Researcher: The surface this nanobody covers is a patch of helices, strands and glycine-rich loops, dotted with charged side chains, on isopentenyl phosphate kinase from Methanocorpusculaceae.

The target sequence is: MSELVIIKLGGSIVTKKSEDGVVDSAKITLLAEQIAPFAGKFPLIIVHGAGSCGHPEAKAYDIPGGVTKENAAGIYVTHTAVSTLNRSVVASLRKAGMEAVSLHPFGCCLAENGRLVSAGVSQIKEMLALGIIPVLHGDVVMDTKRGACIISGDQIVPYLAVKLGAERVGIATDVGGVLENGEIVSEINRKNVGEIDLGGSSSTDITGGMRGKINELLLLADEGVDSHIFAANRVGDFLAGHNYGGTLVKK

The starting nanobody is: QVQLQESGGGLVQAGGSLRLSCAASGSLNDDTYVGWYRQAPGKLRELVAAISGEGRTKYADSVKGRFTISRDNAKNTVYLQMNSLKAEDTAVYYCNANVWEDGDWYQYWGQGTQVTVSS

Predicted complex (target, then binder):
């Protein structure tokens, strides 16, 4: 899909840090106002994190440990919590004039051992063809080996970027980019990633943490898709193709 | 960020026992779920056992009654006691953690430890 842009809104942006499960309507509104001028200029997908929504529900039913008939009721409860957040996000985007529509990963994705193996790619293509902005989110997803699992936006974004051929991927965060000793790293690539001190060990933990996230974005860069990490208030600059002050992850 | 290191694998006769350990670099708390997975050659990785932050456990049918998962939060370690081992238990065993961090669930995997059960 040429010109496709995917934006991830971090979970800590869409919910308040100080109040569990509380939508941060003010931040979402500001983001929506910055995104709205670009609606209709190119195909756009928005993925948001779940923030603190769904955490108590998932824990109460032990969803992260795997799902059997004993805890299957937790699927509804967890999905409902994150869908409620998604409805609020979509409402704010629509109030700003965008044709944003919910697309819940529970209903269109399948995983195996916590990794996506399919998503609603055909449905997304049809939505994009009509000028609809699909709004996905972190969600509970059925899993062929675990019964169900929780899939974060950090996994959804790279998956869709590869399957749909995204032009650019933007990751809006609370911070200005990837930090090394308190300073933003302007570019990460295969040549320099081993030399970046993320404030810790030179560990080979490539499955999680900040180093793991960078490794996933480098794999995405190998597929020809650059990723951009920036402070949430710079999303308009990113969309415009201007200097956004953050971190570029490329091949 | 959480790093996981498995140990305790090795060669054992059928009917024997092994205890696997999964040491975590971060604190294991009420929000941390740890599971053991295994992968035999040519097969997909499968869940063997899982334990919640509060100690609730789950087991694959193939290991119920033979394997026991436990956790020691003071040592940041999860154990898999494997008794009455069978040849079909031969696999690489991986530790997996699902950790609630900064508003999201993240998965972490260890590098794996080989278990080989000889007849």
């Amino acid at each position: 899909m040429s010109e496709l842009v995917i934006i991830k809104l971090g979970g800590s942006i869409v919910t308040k840090k100080s109040e569990d499960g509380v939508v941060d309507s003010a931040k979402i509104t500001l983001l929506a106002e910055q995104i709205a001028p670009f609606a209709g200029k190119f195909p756009l997908i928005i993925v948001h994190g779940a923030g603190s929504c769904g955490h108590p529900e998932a824990k109460a039913y032990d969803i992260p440990g795997g799902v059997t008939k004993e805890n299957a009721a937790g699927i509804y409860v967890t999905h409902t919590a994150v869908s409620t957040l998604n409805r609020s996000v979509v409402a704010s985007l629509r109030k700003a004039g965008m044709e944003a529509v919910s697309l819940h990963p529970f209903g269109c994705c399948l995983a195996e051992n916590g990794r996506l193996v399919s998503a609603g790619v055909s449905q997304i293509k049809e939505m994009l063809a009509l000028g609809i902005i699909p709004v996905l989110h972190g969600d509970v997803v059925m899993d062929t080996k675990r019964g169900a699992c929780i899939i974060s936006g950090d996994q959804i974004v790279p998956y869709l970027a590869v399957k749909l051929g995204a032009e650019r991927v933007g990751i809006a965060t609370d911070v200005g980019g990837v930090l090394e000793n308190g300073e933003i790293v302007s570019e990460i690539n295969r040549k320099n990633v081993g030399e970046i001190d993320l404030g810790g060990s030179s560990s080979t933990d490539i499955t999680g943490g900040m180093r793991g996230k960078i490794n996933e974005l480098l794999l995405l860069a190998d597929e020809g898709v650059d990723s951009h990490i920036f402070a949430a208030n710079r999303v308009g600059d990113f969309l415009a193709g201007h200097n956004y002050g953050g971190t570029l992850v490329k091949k | 960020q959480v790093q996981l290191q498995e140990s305790g694998g090795g060669l054992v006769q059928a009917g024997g026992s092994l205890r696997l350990s999964c040491a975590a670099s971060g604190s294991l708390n009420d929000d941390t779920y740890v599971g053991w997975y295994r992968q035999a050659p040519g097969k997909l990785r499968e869940l063997v056992a899982a334990i919640s932050g509060e100690g609730r456990t789950k087991y694959a049918d193939s290991v119920k009654g033979r394997f026991t998962i436990s956790r020691d939060n003071a040592k940041n370690t999860v154990y898999l006691q494997m008794n009455s081992l069978k040849a079909e238990d031969t696999a690489v065993y991986y530790c997996n953690a699902n950790v609630w961090e900064d508003g999201d669930w993240y998965q972490y995997w260890g590098q794996g430890t080989q278990v080989t059960v000889s007849s």

Modeller: Every structure and binding effect we discuss is computed rather than measured. Numbering is sequential along each chain, with no antibody scheme. Each step is built on, and compared with, the incumbent, the best design so far.

Researcher: The first step is Asp31Trp/Lys58Leu. In the binder, CDR1's Asp31 hydrogen-bonds to target His55 and forms a salt bridge with target Lys59, while CDR2's Lys58 grazes target Gly65 through Thr68. What happens?

Modeller: Computed binding goes down sharply, and no reliable pose emerges. A bulky indole probably cannot replace the carboxylate's polar contacts, though either substitution could be responsible.

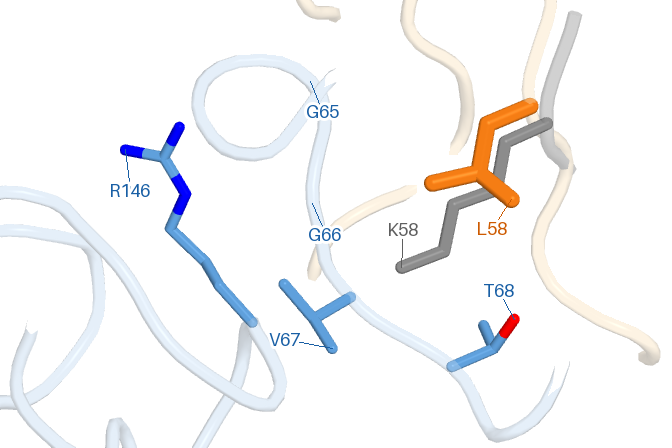
Lys58Leu is shown near target Gly65 to Thr68, with the old side chain gray, the new one orange and target residues blue. These views use one predicted model apiece and draw its polar contacts as dashes; the text goes by what most predictions agree on, which may be fewer bonds.

Researcher: What about Trp100Asn/Asp104His in CDR3? Trp100 rests against target Gly51, Ser52 and His55, and Asp104 sits near the like charge of target Asp154.

Modeller: The pair is predicted to destabilize the complex greatly, leaving the binder's placement uncertain. Losing the aromatic surface may outweigh any relief of charge repulsion.

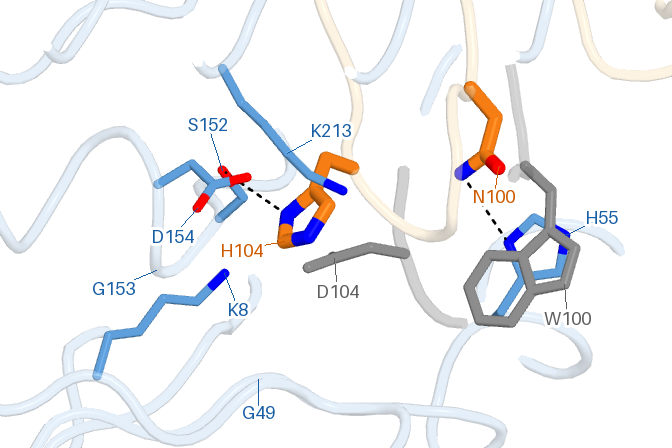
Asp104His and Trp100Asn appear with target Lys8, His55, Ser152 and Asp154.

Researcher: Asp104Leu/Tyr108Ala removes that same acid near target Asp154, along with a CDR3 tyrosine that brushes target Thr207 and Gly208.

Modeller: That is expected to reduce affinity severely. There is no dependable structure, but leucine may be a poor match for such polar surroundings, and the lost tyrosine could also matter.

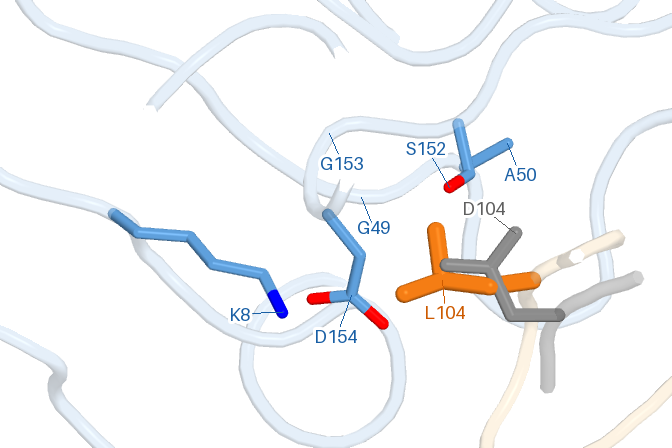
Asp104Leu is drawn among target Lys8, Ser152, Gly153 and Asp154.

Researcher: How does Arg56Leu/Asn98Lys fare? CDR2's Arg56 forms a salt bridge with target Asp62, and CDR3's Asn98 lies against target Pro64.

Modeller: Computed binding falls steeply, with no settled pose. Leucine cannot keep the salt bridge, and lysine may bring an unwelcome positive charge toward target Pro64 and Arg146.

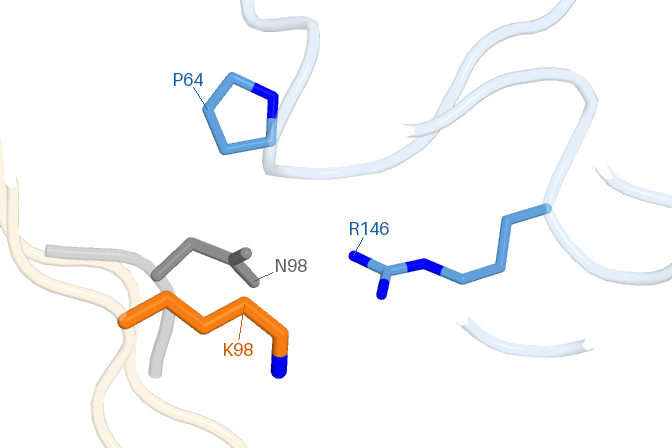
Asn98Lys is shown beside target Pro64 and Arg146.

Researcher: Asn98Pro/Gly103Ser changes that neighbor of target Pro64, plus a CDR3 glycine whose backbone hydrogen-bonds to the backbone of target Gly51.

Modeller: A large destabilization is predicted, and the new contacts cannot be assigned. Proline restricts the backbone and serine allows fewer conformations than glycine, so either might distort the loop.

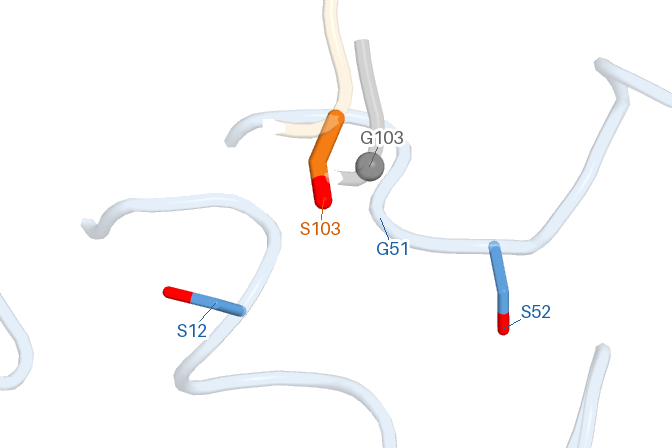
Gly103Ser appears with target Ser12, Gly51 and Ser52.

Researcher: Next is Trp100Asp/Gln107Ser. Trp100 covers target Gly51, Ser52 and His55, and CDR3's Gln107 hydrogen-bonds to the backbone of target Gly114.

Modeller: Expected affinity is greatly reduced, so the starting design remains the incumbent. Without a trustworthy pose, I can only infer that a small acid replaces the ring poorly, or that serine is too short to reach the target.

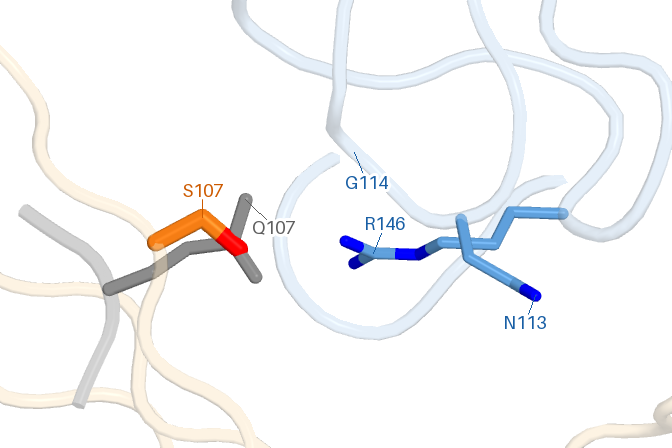
Gln107Ser is drawn near target Asn113, Gly114 and Arg146.

Researcher: And Ser27Lys/Gln107Asp? CDR1's Ser27 has no lasting target contact, and Gln107 has that bond to target Gly114.

Modeller: Computed binding goes up, and this becomes the incumbent. Binder Asp107 trades the backbone bond for a salt bridge with target Arg146, while binder Lys27 makes no consistent contact. The charge pairing is the likelier explanation, although the substitutions arrive together.

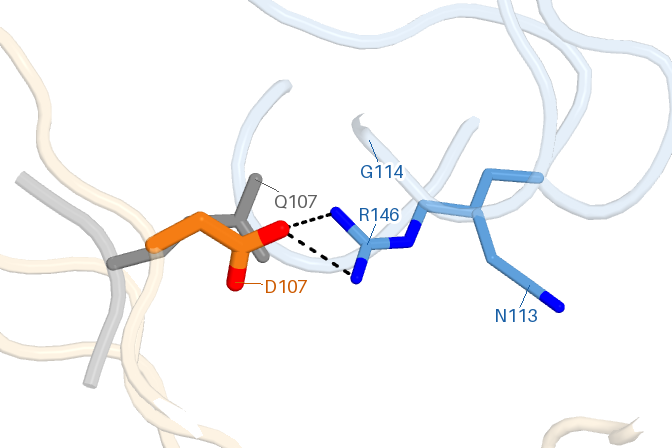
Gln107Asp is drawn near target Asn113, Gly114 and Arg146.

Researcher: Then comes Lys58Arg/Trp100Phe. In this incumbent, Lys58 hydrogen-bonds to the backbone of target Gly66, and Trp100 still meets target Gly51, Ser52 and His55.

Modeller: This is predicted to destabilize the complex. Arg58 keeps the bond and adds one to target Thr68, but Phe100 touches only target His55, and binder Gly103 loses its bond to target Gly51. The smaller ring may support CDR3 less well, a cost that new packing by binder Val2 and Trp109 apparently fails to offset.

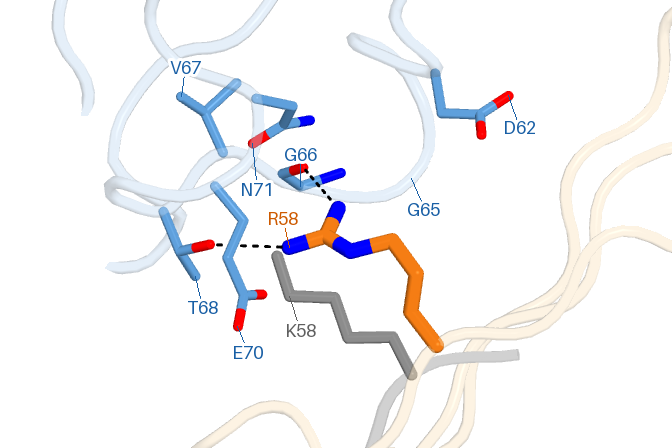
Lys58Arg is shown with target Gly66, Thr68 and their neighbors.

Researcher: What of Gly26Thr/Trp105Val? CDR1's Gly26 has no regular partner, whereas CDR3's Trp105 nestles against target His55, Ala58, Pro64 and Ile150.

Modeller: Computed binding goes down, and the pose is unresolved. Valine is probably too small to span that largely nonpolar patch, though replacing the glycine could also strain CDR1.

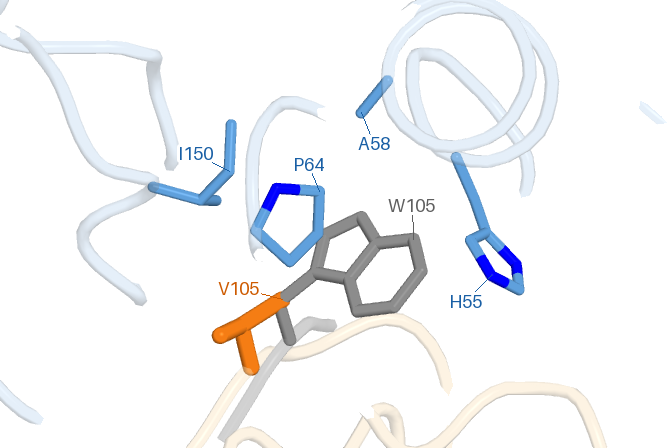
Trp105Val appears among target His55, Ala58, Pro64 and Ile150.

Researcher: Asp31Phe/Tyr33Ile alters CDR1 twice. Asp31 engages target His55 and Lys59. Tyr33 hydrogen-bonds to target Asp62 and the Lys59 backbone, and lies against target Asp62, Pro64 and Gly65.

Modeller: Together they are expected to reduce affinity drastically, with no credible placement. Neither new side chain can form those hydrogen bonds, which plausibly explains the loss.

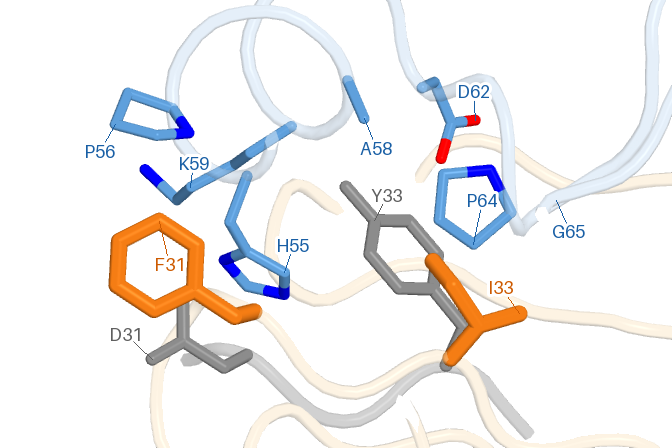
Tyr33Ile and Asp31Phe are shown with target His55, Lys59, Asp62 and Pro64.

Researcher: How about Lys58Asp/Asp104Met? Lys58 bonds to target Gly66. The incumbent's Asp104, still near target Asp154, forms a salt bridge with target Lys8 and touches target Ser152.

Modeller: The predicted complex is strongly destabilized, and its geometry is unclear. Methionine cannot pair with Lys8, a shortcoming that might also explain the leucine and histidine results. Binder Asp58 could contribute, since it cannot donate lysine's hydrogen bond.

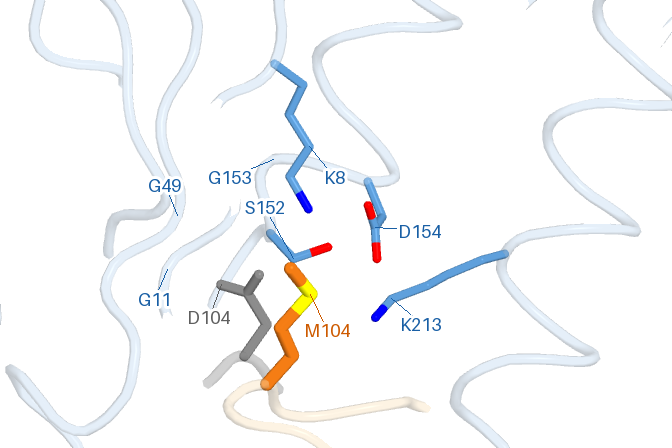
Asp104Met is drawn with target Lys8, Ser152, Asp154 and Lys213.

Researcher: Lys27Ser/Trp100Ser restores serine at a position with no steady partner and removes the ring lying on target Gly51, Ser52 and His55.

Modeller: Expected affinity is reduced, and no pose is convincing. Lost aromatic packing seems the likelier cause, but the reversion is not ruled out.

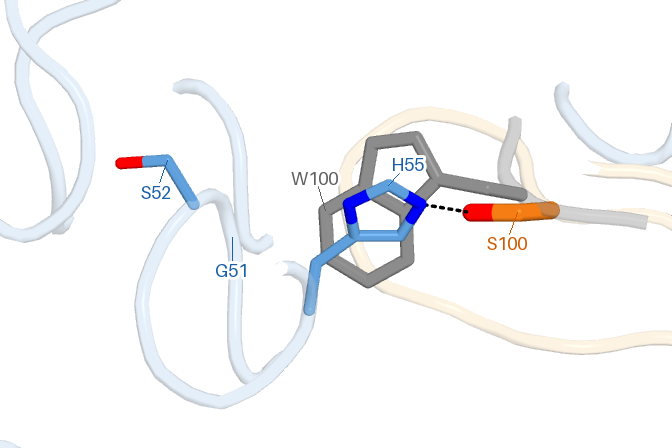
Trp100Ser appears beside target Gly51, Ser52 and His55.

Researcher: Lys58Arg/Trp100Ser removes the same ring while replacing the lysine bonded to target Gly66. What then?

Modeller: Computed binding drops. Arg58 retains that bond and touches target Asn71, and Ser100 hydrogen-bonds to target His55. Binder Gly26 and Trp109 gain contacts, but binder Asp102 loses its salt bridge to target Lys213. A hydrogen bond alone seems insufficient to replace the ring, though arginine may share the blame.

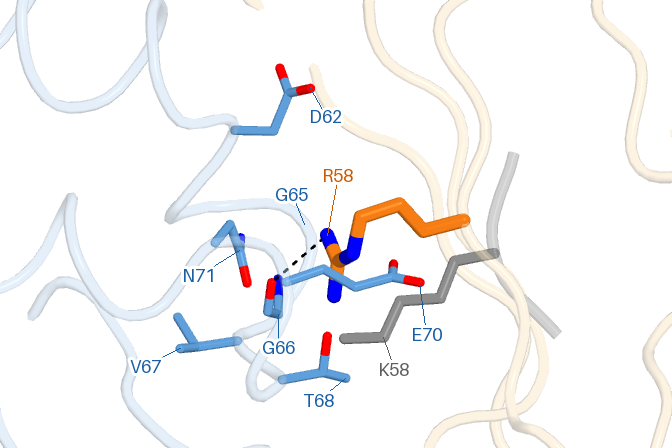
Lys58Arg is shown with target Gly66, Asn71 and their neighbors.

Researcher: Consider Trp100Tyr/Asp104Glu. Trp100 contacts target Gly51, Ser52 and His55, and Asp104 meets target Lys8 and Ser152, close to Asp154.

Modeller: This is predicted to stabilize the complex, and both substitutions are carried forward. Tyr100 stays against target His55 and hydrogen-bonds to the Gly51 backbone. Glu104, still near target Asp154, keeps the Lys8 salt bridge and adds a hydrogen bond to Ser152. Keeping a ring and an acid while adding polar contacts probably helps, but neither substitution can be credited alone.

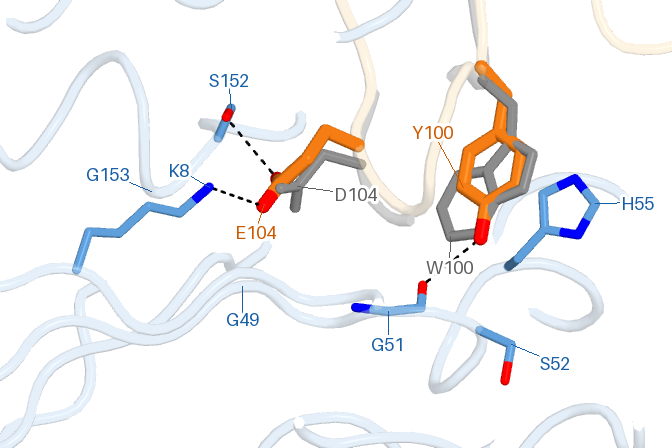
Asp104Glu and Trp100Tyr appear with target Lys8, Gly51, His55 and Ser152.

Researcher: What does Asp31Tyr/Tyr33Val do? Asp31 still engages target His55 and Lys59, and Tyr33 meets target Lys59, Asp62, Pro64 and Gly65.

Modeller: It sends computed binding far down, leaving no reliable pose. Tyrosine lacks the acid's charge, and valine lacks the ring's reach and hydroxyl, so CDR1's polar network probably suffers.

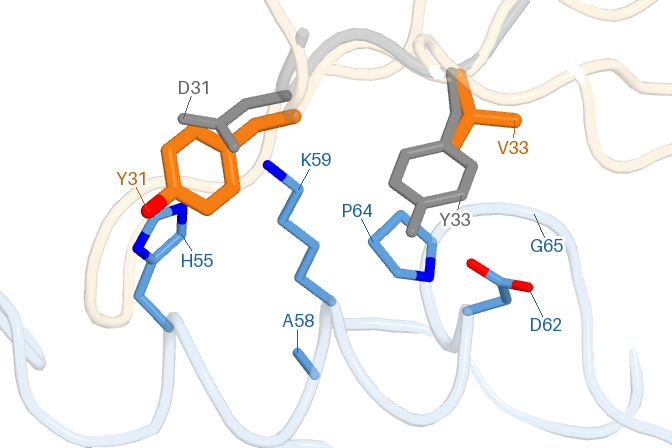
Tyr33Val and Asp31Tyr are laid onto the earlier design's pose, near target His55, Lys59, Asp62 and Pro64.

Researcher: And Asn29Lys/Asn98Val? CDR1's Asn29 has no persistent target contact, and Asn98 lies against target Pro64.

Modeller: The pair is expected to enhance affinity greatly and becomes the incumbent. Val98 stays on Pro64, while Lys29 has no steady partner. Binder Lys58 gains a hydrogen bond to the backbone of target Gly65, and binder Asn96 gains one to target Arg146. Binder Asp31 now presses against target His55 but loses its salt bridge to Lys59. Valine may suit the nonpolar proline ring without the charge or backbone restriction of the earlier replacements, though the contacts do not fully explain so large a gain.

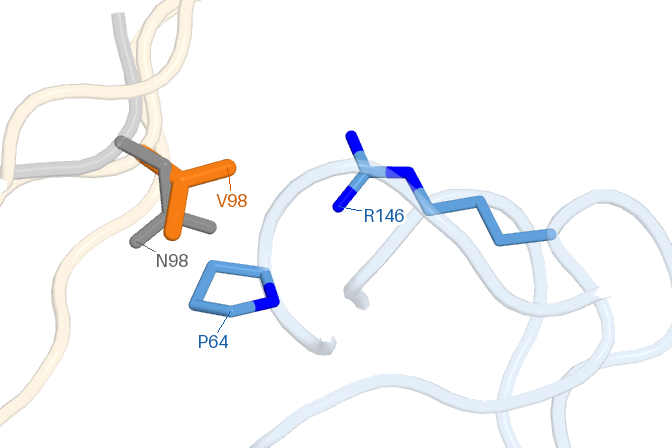
Asn98Val is shown beside target Pro64 and Arg146.

Researcher: Which design comes out best overall?

Modeller: The one carrying Ser27Lys/Asn29Lys/Asn98Val/Trp100Tyr/Asp104Glu/Gln107Asp. Its computed binding is far above the start's, and its interface is confidently predicted.

Its sequence is: QVQLQESGGGLVQAGGSLRLSCAASGKLKDDTYVGWYRQAPGKLRELVAAISGEGRTKYADSVKGRFTISRDNAKNTVYLQMNSLKAEDTAVYYCNAVVYEDGEWYDYWGQGTQVTVSS

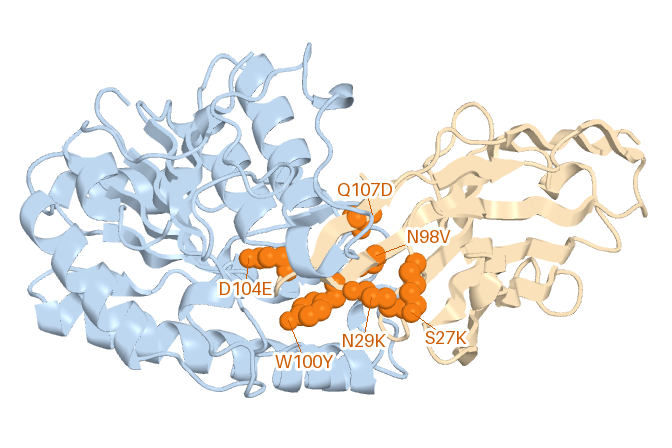
The whole final complex is shown with the target pale blue, the binder pale orange and side chains that differ from the start as orange spheres.

Researcher: So what does this target want from a binder?

Modeller: In CDR3, the predictions favor a small nonpolar residue at 98 against target Pro64, a hydrogen-bonding aromatic at 100 beside target Gly51 and His55, and a large ring at 105 spanning target His55, Pro64 and Ile150. They favor glycine at 103 and acids at 104 and 107, facing target Lys8 and Arg146 respectively.

In the other loops, they favor keeping binder Asp31 against target His55 and Lys59, binder Tyr33 and Arg56 paired with target Asp62, and binder Lys58 bonded to the target backbone. The binder's lysines at 27 and 29 have no clear interface role.

The predictions argue against bulky aromatics at 31, aliphatic residues at 33, lysine or proline at 98, and small side chains at 100 or 105. They also discourage removing the acid at 104 merely because another acid is nearby. Since every step pairs two substitutions, each of these preferences remains an inference.